Student: The target is the PTS glucose transporter subunit IIA from Corynebacterium, possibly one domain of it: MTAVCSPIDGVAAALADVPDEGFASGMVGAGLAVVPSAEGVMDVAAPVAGKVMRIMPHALVIMTPENRGVLVHVGIDTVHMKGEGFTVHAAKKDRVEVRDVLITADVAAIRAAGHDPICPVVIMESVAEDIGDVAAPGNPVAMGDPLFLA

The starting design is a 67-residue minibinder: DKEILKEIERALLRKYVNFRIEIEEIILNVNDNPEDPIYVKILKQLKKQASYLMKLLKEVRKELKKQ

Computed backbone of the complex, before any changes:
């Protein structure tokens, strides 16, 4: 089992509290979310070691050595910002470690655009039985702290 | 029976996730004309397919809970 770590400083939250039905119902995958503590610009780091499978200004997918995709989505509906407020620091196929900063995101810009900055962190295509609990909703977490086991 | 439903669940999850990714890719990569009829039509169809898959997933999960 491998720890999936928080990509940001914040407070752990249940996926059910994410204002997006696909995340909230567990249909994208199992995991947790993190509410950012930052009011402005924050670093978004790799949640696991692996290879960057996909990276966008507002989202990233890391493929683990066990062939599992770990998705971090920065805010909700933030695709509509078209990269405004985000800077990408990595490319597809890059090999990364936990705490490597892959995206810089401006939480103030996300809120100003009318979006919730909550960040779901999930194992894509997984179900609740596939993961083990580490952090509980309401727990403060720092970048790199374990959120759940996979 | 139960194992078949779990396999169906996994297949539907994969398909749903792929539609979600495709929707975001289209939104991100389309030009700045959100009222283009082709763009609006394609996006609407993909969102409808994703919504349908979500309904199917909910039904499969209800059946799994009965087991």
């Amino acid at each position: 089992m491998t720890a999936v770590c928080s990509p940001i400083d914040g407070v752990a939250a249940a996926l059910a509290d994410v204002p997006d039905e696909g995340f909230a119902s567990g249909m994208v995958g199992a995991g947790l979310a993190v509410v950012p503590s930052a009011e402005g610009v924050m670093d978004v780091a790799a949640p696991v070691a692996g290879k960057v499978m996909r990276i966008m200004p507002h989202a990233l997918v890391i493929m683990t050595p066990e062939n599992r995709g770990v998705l971090v989505h920065v805010g909700i509906d933030t695709v509509h910002m078209k990269g405004e407020g985000f800077t990408v620091h990595a490319a597809k196929k890059d090999r990364v470690e936990v705490r490597d900063v892959l995206i810089t995101a401006d939480v103030a810009a996300i809120r100003a655009a009318g979006h919730d900055p909550i960040c779901p962190v999930v194992i894509m295509e997984s179900v609740a039985e596939d993961i083990g609990d580490v952090a509980a909703p309401g727990n403060p977490v720092a970048m790199g702290d374990p959120l759940f086991l996979a | 029976d139960k194992e078949i439903l779990k396999e169906i669940e996994r297949a539907l999850l994969r398909k749903y996730v792929n539609f979600r990714i495709e929707i975001e890719e289209i939104i991100l990569n389309v030009n700045d004309n959100p009222e283009d009829p082709i763009y609006v039509k394609i996006l609407k169809q993909l969102k409808k397919q994703a919504s349908y898959l979500m309904k199917l997933l909910k039904e499969v999960r209800k059946e799994l809970k009965k087991q």

Where does it sit?

Tutor: Binder helix 1 runs from the target's E125 and D130, past D20 and R54, to H58, H73, V79 and K82. Helix 2 lies against the target's E21, S25 and M27. All structures here are computed, and each outcome reflects how a structure prediction model rates the interface, not a measurement.

Student: The opening substitution is I27→W, in helix 1. The isoleucine rests on the target's V79 and H80, with a backbone hydrogen bond to K82.

Tutor: Computed binding is about unchanged, so the start remains the running best. Tryptophan lies against all three residues but lacks the hydrogen bond. There seems to be room for a big ring, with no net benefit.

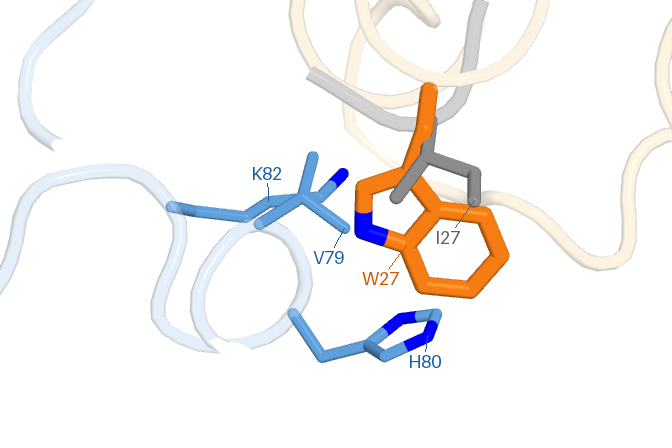
I27→W beside the target's V79, H80 and K82, with the old side chain gray, the new one orange and target residues blue. Here and below, any dashes link polar atoms that lie close in one sampled model; only those that persist from model to model count as bonds in the text.

Student: What about M54→L in helix 2, where methionine touches the target's E21 and M27?

Tutor: It ranks worse. Leucine keeps both contacts, but the binder's K58 comes off the target's M27. A branched side chain may fit less comfortably than flexible methionine.

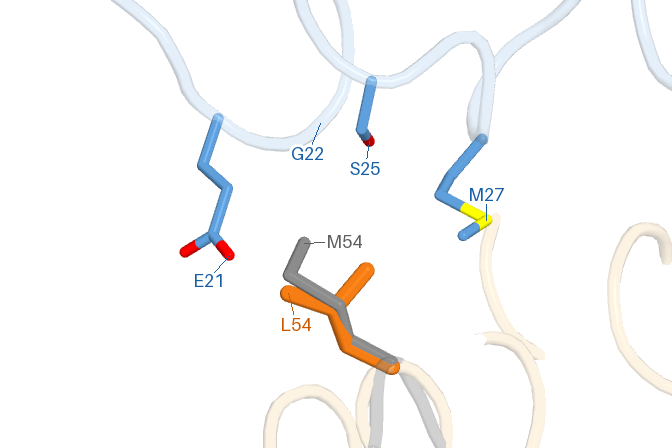
M54→L with the target's E21, G22, S25 and M27.

Student: E24, in helix 1, hydrogen-bonds to the target's H58 and H73 and leans on H73 and V79. What does E24→D do?

Tutor: Computed binding goes down. Aspartate holds on to H58 and V79 but loses H73. One carbon shorter, it probably cannot span both histidines.

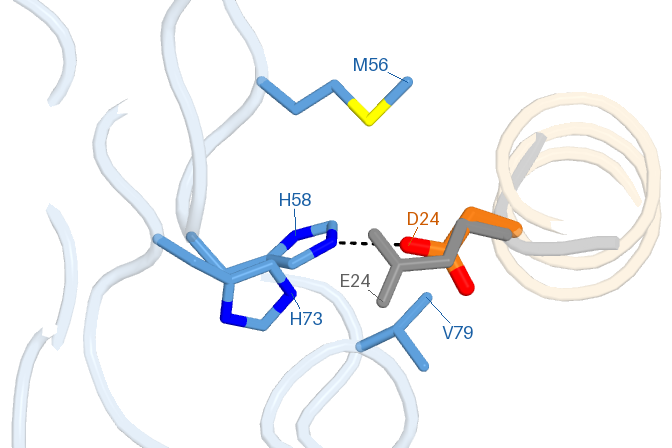
E24→D among the target's M56, H58, H73 and V79.

Student: R61→W replaces a helix 2 arginine that hydrogen-bonds to the backbone of the target's S25.

Tutor: The predicted effect is positive, and this becomes the running best. Tryptophan gives up that bond and settles on the target's M27, and some helix 1 contacts shift. Covering the nonpolar methionine is plausibly worth more than an exposed hydrogen bond.

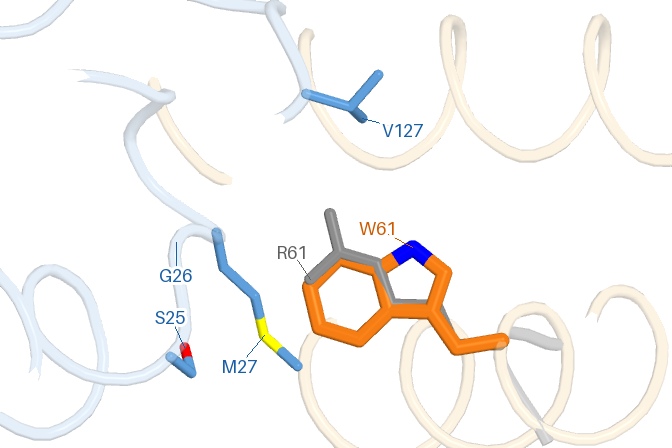
R61→W near the target's S25, G26, M27 and V127.

Student: With W61 carried forward, how does I27→K fare, at the isoleucine lying on the target's V79 and H80?

Tutor: It ranks far worse, and the model cannot place the binder reliably. Since tryptophan is tolerated, charge is a likelier problem than size, especially so near the target's K82.

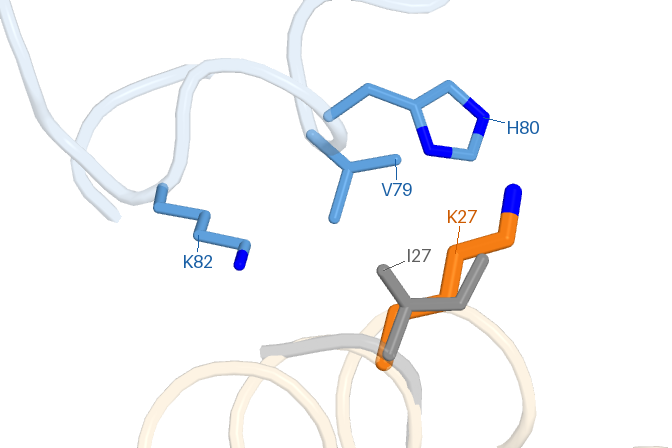
I27→K with the target's V79, H80 and K82.

Student: R14, in helix 1, lies along the target's E125 and forms a salt bridge with it. What happens with R14→E?

Tutor: Computed binding drops steeply, leaving no dependable pose. The substitution presumably turns an attraction into repulsion between two acids.

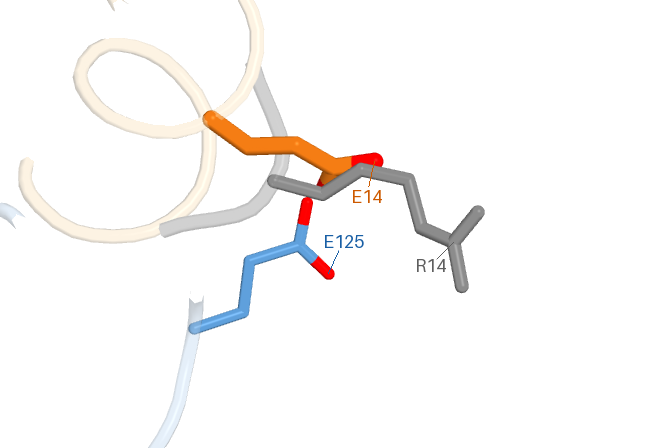
R14→E and the target's E125.

Student: And E24→I? In the running best, that glutamate hydrogen-bonds to both target histidines, H58 and H73, and touches V79.

Tutor: The design is much less likely to bind, by the model, and its placement is uncertain. Isoleucine's side chain cannot hydrogen-bond, which probably leaves the histidines without a partner.

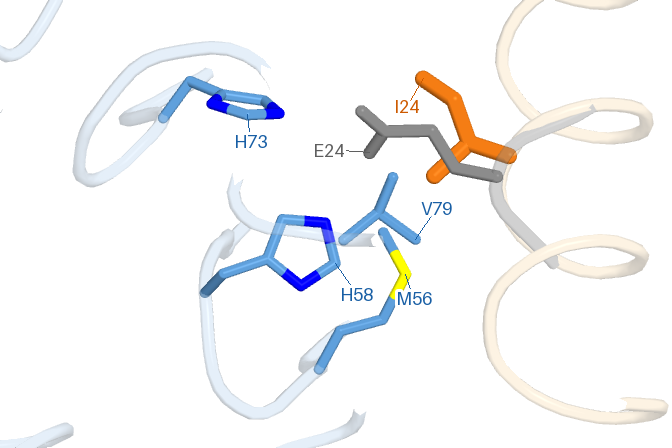
E24→I, overlaid on the running best's pose, with the target's M56, H58, H73 and V79.

Student: Y16→W changes a helix 1 ring that sits against the target's G22 and M27.

Tutor: The predicted effect is strongly negative. Tryptophan keeps both contacts and adds the target's V28, while the binder's R10 loses a hydrogen bond to the backbone of target E125. The larger ring may nudge the helix, but the contacts hardly explain so large a fall.

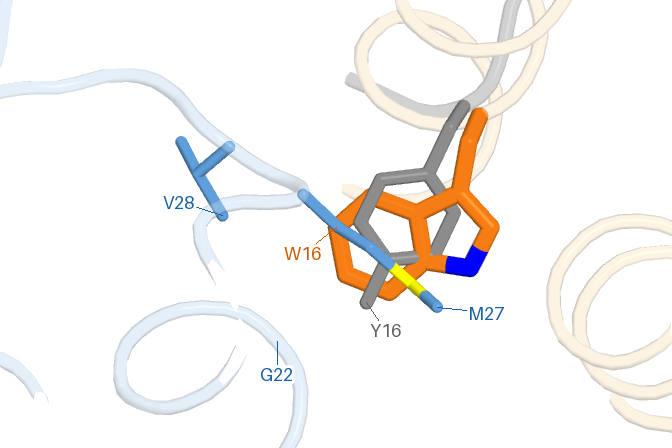
Y16→W against the target's G22, M27 and V28.

Student: R10 makes that bond from helix 1, along with a salt bridge to the target's D130. What comes of R10→W?

Tutor: It ranks much worse. Tryptophan only grazes E125, and both polar links are gone. This acidic edge seems to suit a positive charge better than a ring.

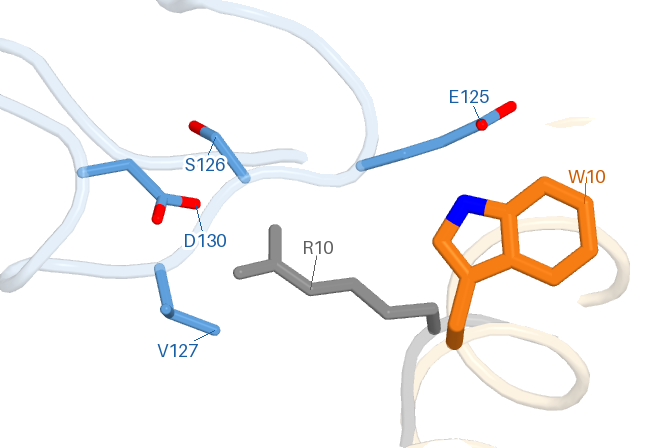
R10→W by the target's E125, S126, V127 and D130.

Student: R20, in helix 1, pairs with the target's D20. How does R20→L do?

Tutor: Computed binding goes down sharply, and no convincing arrangement emerges. Leucine has no charge to offer the aspartate, which is the likely cost.

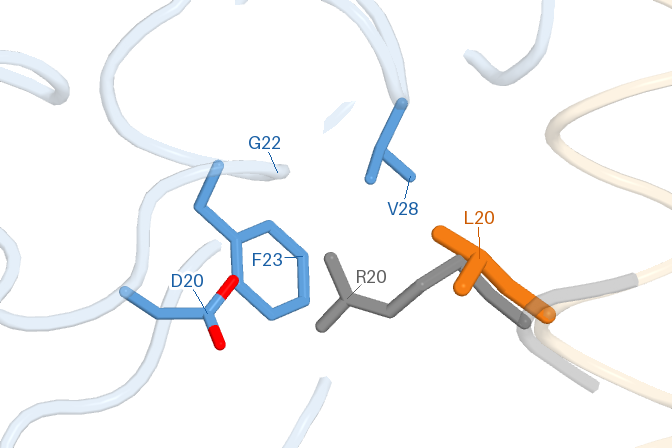
R20→L with the target's D20, G22, F23 and V28.

Student: E24→L puts leucine in place of the glutamate bridging the target's H58 and H73.

Tutor: This ranks far worse, with the binder's position unresolved. Leucine branches differently from isoleucine yet fares similarly, pointing to the missing polar group more than to shape.

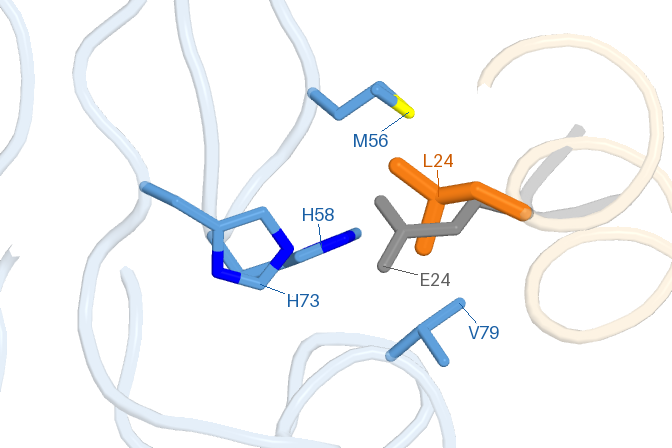
E24→L, superimposed on the running best's pose, with the target's M56, H58, H73 and V79.

Student: What about R20→M, a long, flexible replacement for the arginine paired with the target's D20?

Tutor: The predicted effect is heavily negative. Methionine finds the target's V28, but the salt bridge disappears. Nonpolar contact apparently cannot stand in for it.

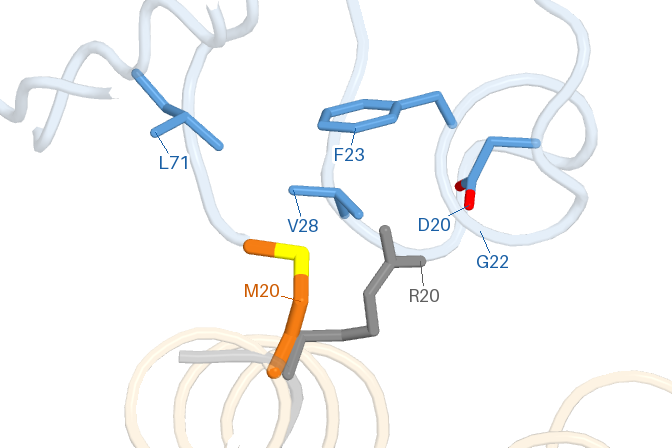
R20→M near the target's D20, F23, V28 and L71.

Student: The binder's I21, in helix 1, rests against the target's R54. What does I21→E bring?

Tutor: By the model, the design is far less likely to bind, and it has no trustworthy pose. Glutamate might seem a natural partner for arginine, but the binder's E25 already pairs with R54. Position 21 may instead need to cover nonpolar surface, where burying a charge is costly.

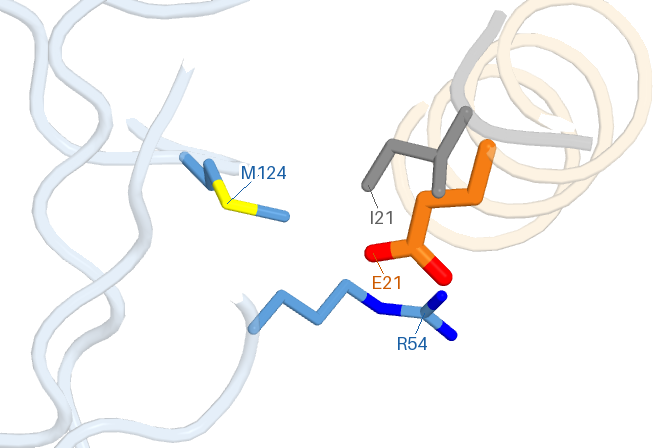
I21→E, laid onto the running best's pose, with the target's R54 and M124.

Student: R20→K swaps one base for another at the salt bridge to the target's D20.

Tutor: Computed binding goes down, though less than with leucine or methionine. Lysine keeps the bridge and touches the target's F23 and V28. Charge seems to do part of the job, and arginine's broad, flat tip may engage the aspartate better.

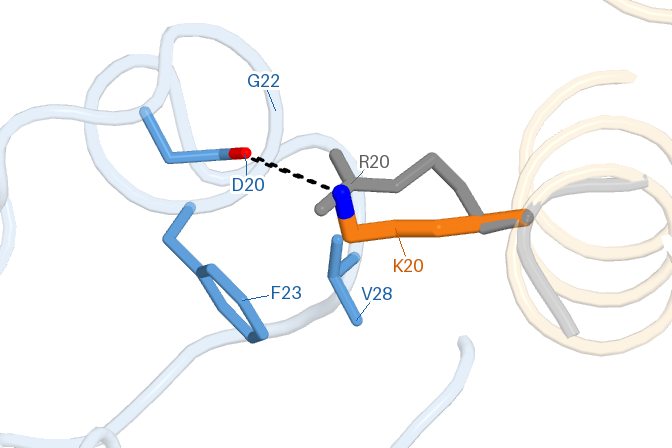
R20→K beside the target's D20, G22, F23 and V28.

Student: And M54→Y, at the methionine touching the target's E21 and M27?

Tutor: It ranks worse. Tyrosine keeps those contacts and hydrogen-bonds to E21, but the binder's K58 loses both its salt bridge to E21 and its contact with M27. As with leucine, the substitution seems to disturb this neighbor.

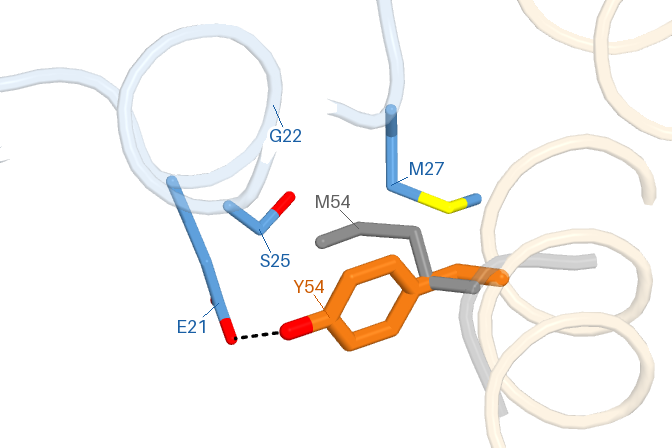
M54→Y with the target's E21, G22, S25 and M27.

Student: E24→M offers an unbranched side chain where glutamate bonds to the target's H58 and H73.

Tutor: Computed binding falls a long way, and the model settles on no clear pose. Methionine has the reach but not the carboxylate, while aspartate has the carboxylate but not the reach. The site appears to need both.

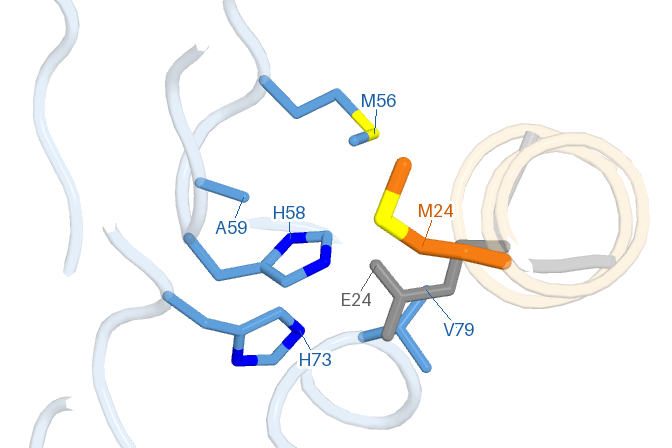
E24→M, placed in the running best's pose, with the target's M56, H58, H73 and V79.

Student: K58, in helix 2, forms a salt bridge with the target's E21 and touches M27. What does K58→Y do?

Tutor: The design is more likely to bind, by the model, and becomes the running best. Tyrosine hydrogen-bonds to E21 and lies on M27, with some reshuffling along helix 1. Its hydroxyl likely satisfies the acid while its ring covers the methionine better than lysine does.

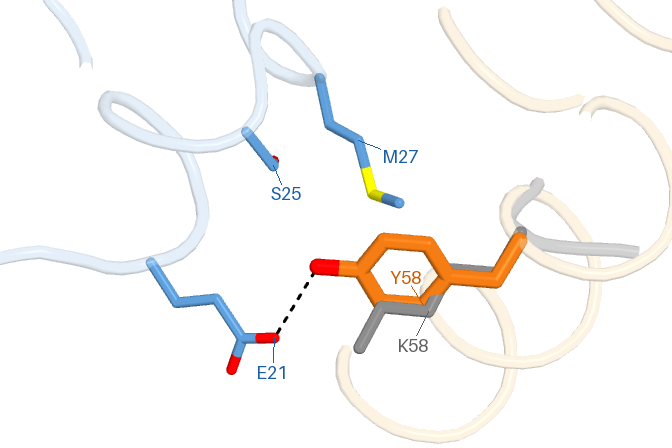
K58→Y with the target's E21, S25 and M27.

Student: Which design is best overall?

Tutor: The one from that round, carrying R61→W and K58→Y. It ranks far better than the start, with a confidently predicted interface: DKEILKEIERALLRKYVNFRIEIEEIILNVNDNPEDPIYVKILKQLKKQASYLMKLLYEVWKELKKQ

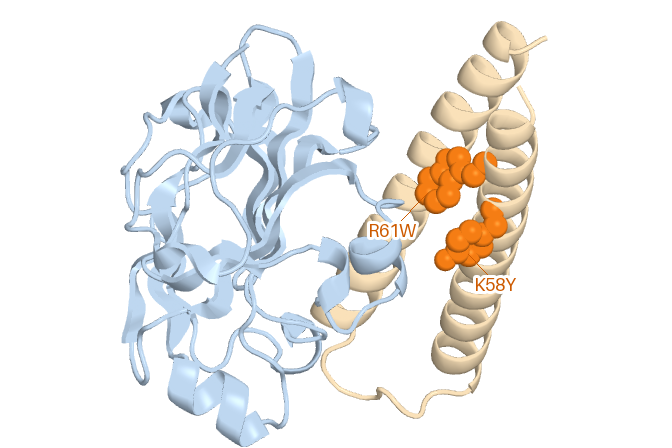
The whole final complex, with the target pale blue, the binder pale orange and the side chains that differ from the start as orange spheres.

Student: So what does this target want from a binder?

Tutor: On helix 1, the predictions favor glutamate at 24 for the target's H58 and H73, and arginines at 14 and 20 for its E125 and D20. Arginine also beats tryptophan at 10, although its contacts are absent from the final model. Binder positions 21 and 27 seem to want nonpolar side chains, with isoleucine serving at both, and 16 prefers tyrosine to tryptophan.

On helix 2, they favor surrounding the target's M27 with methionine at 54, tyrosine at 58 and tryptophan at 61. They weigh against shortening E24, making 20 or 24 nonpolar, reversing the charge at 14, putting glutamate at 21 or lysine at 27, and replacing M54 with leucine or tyrosine.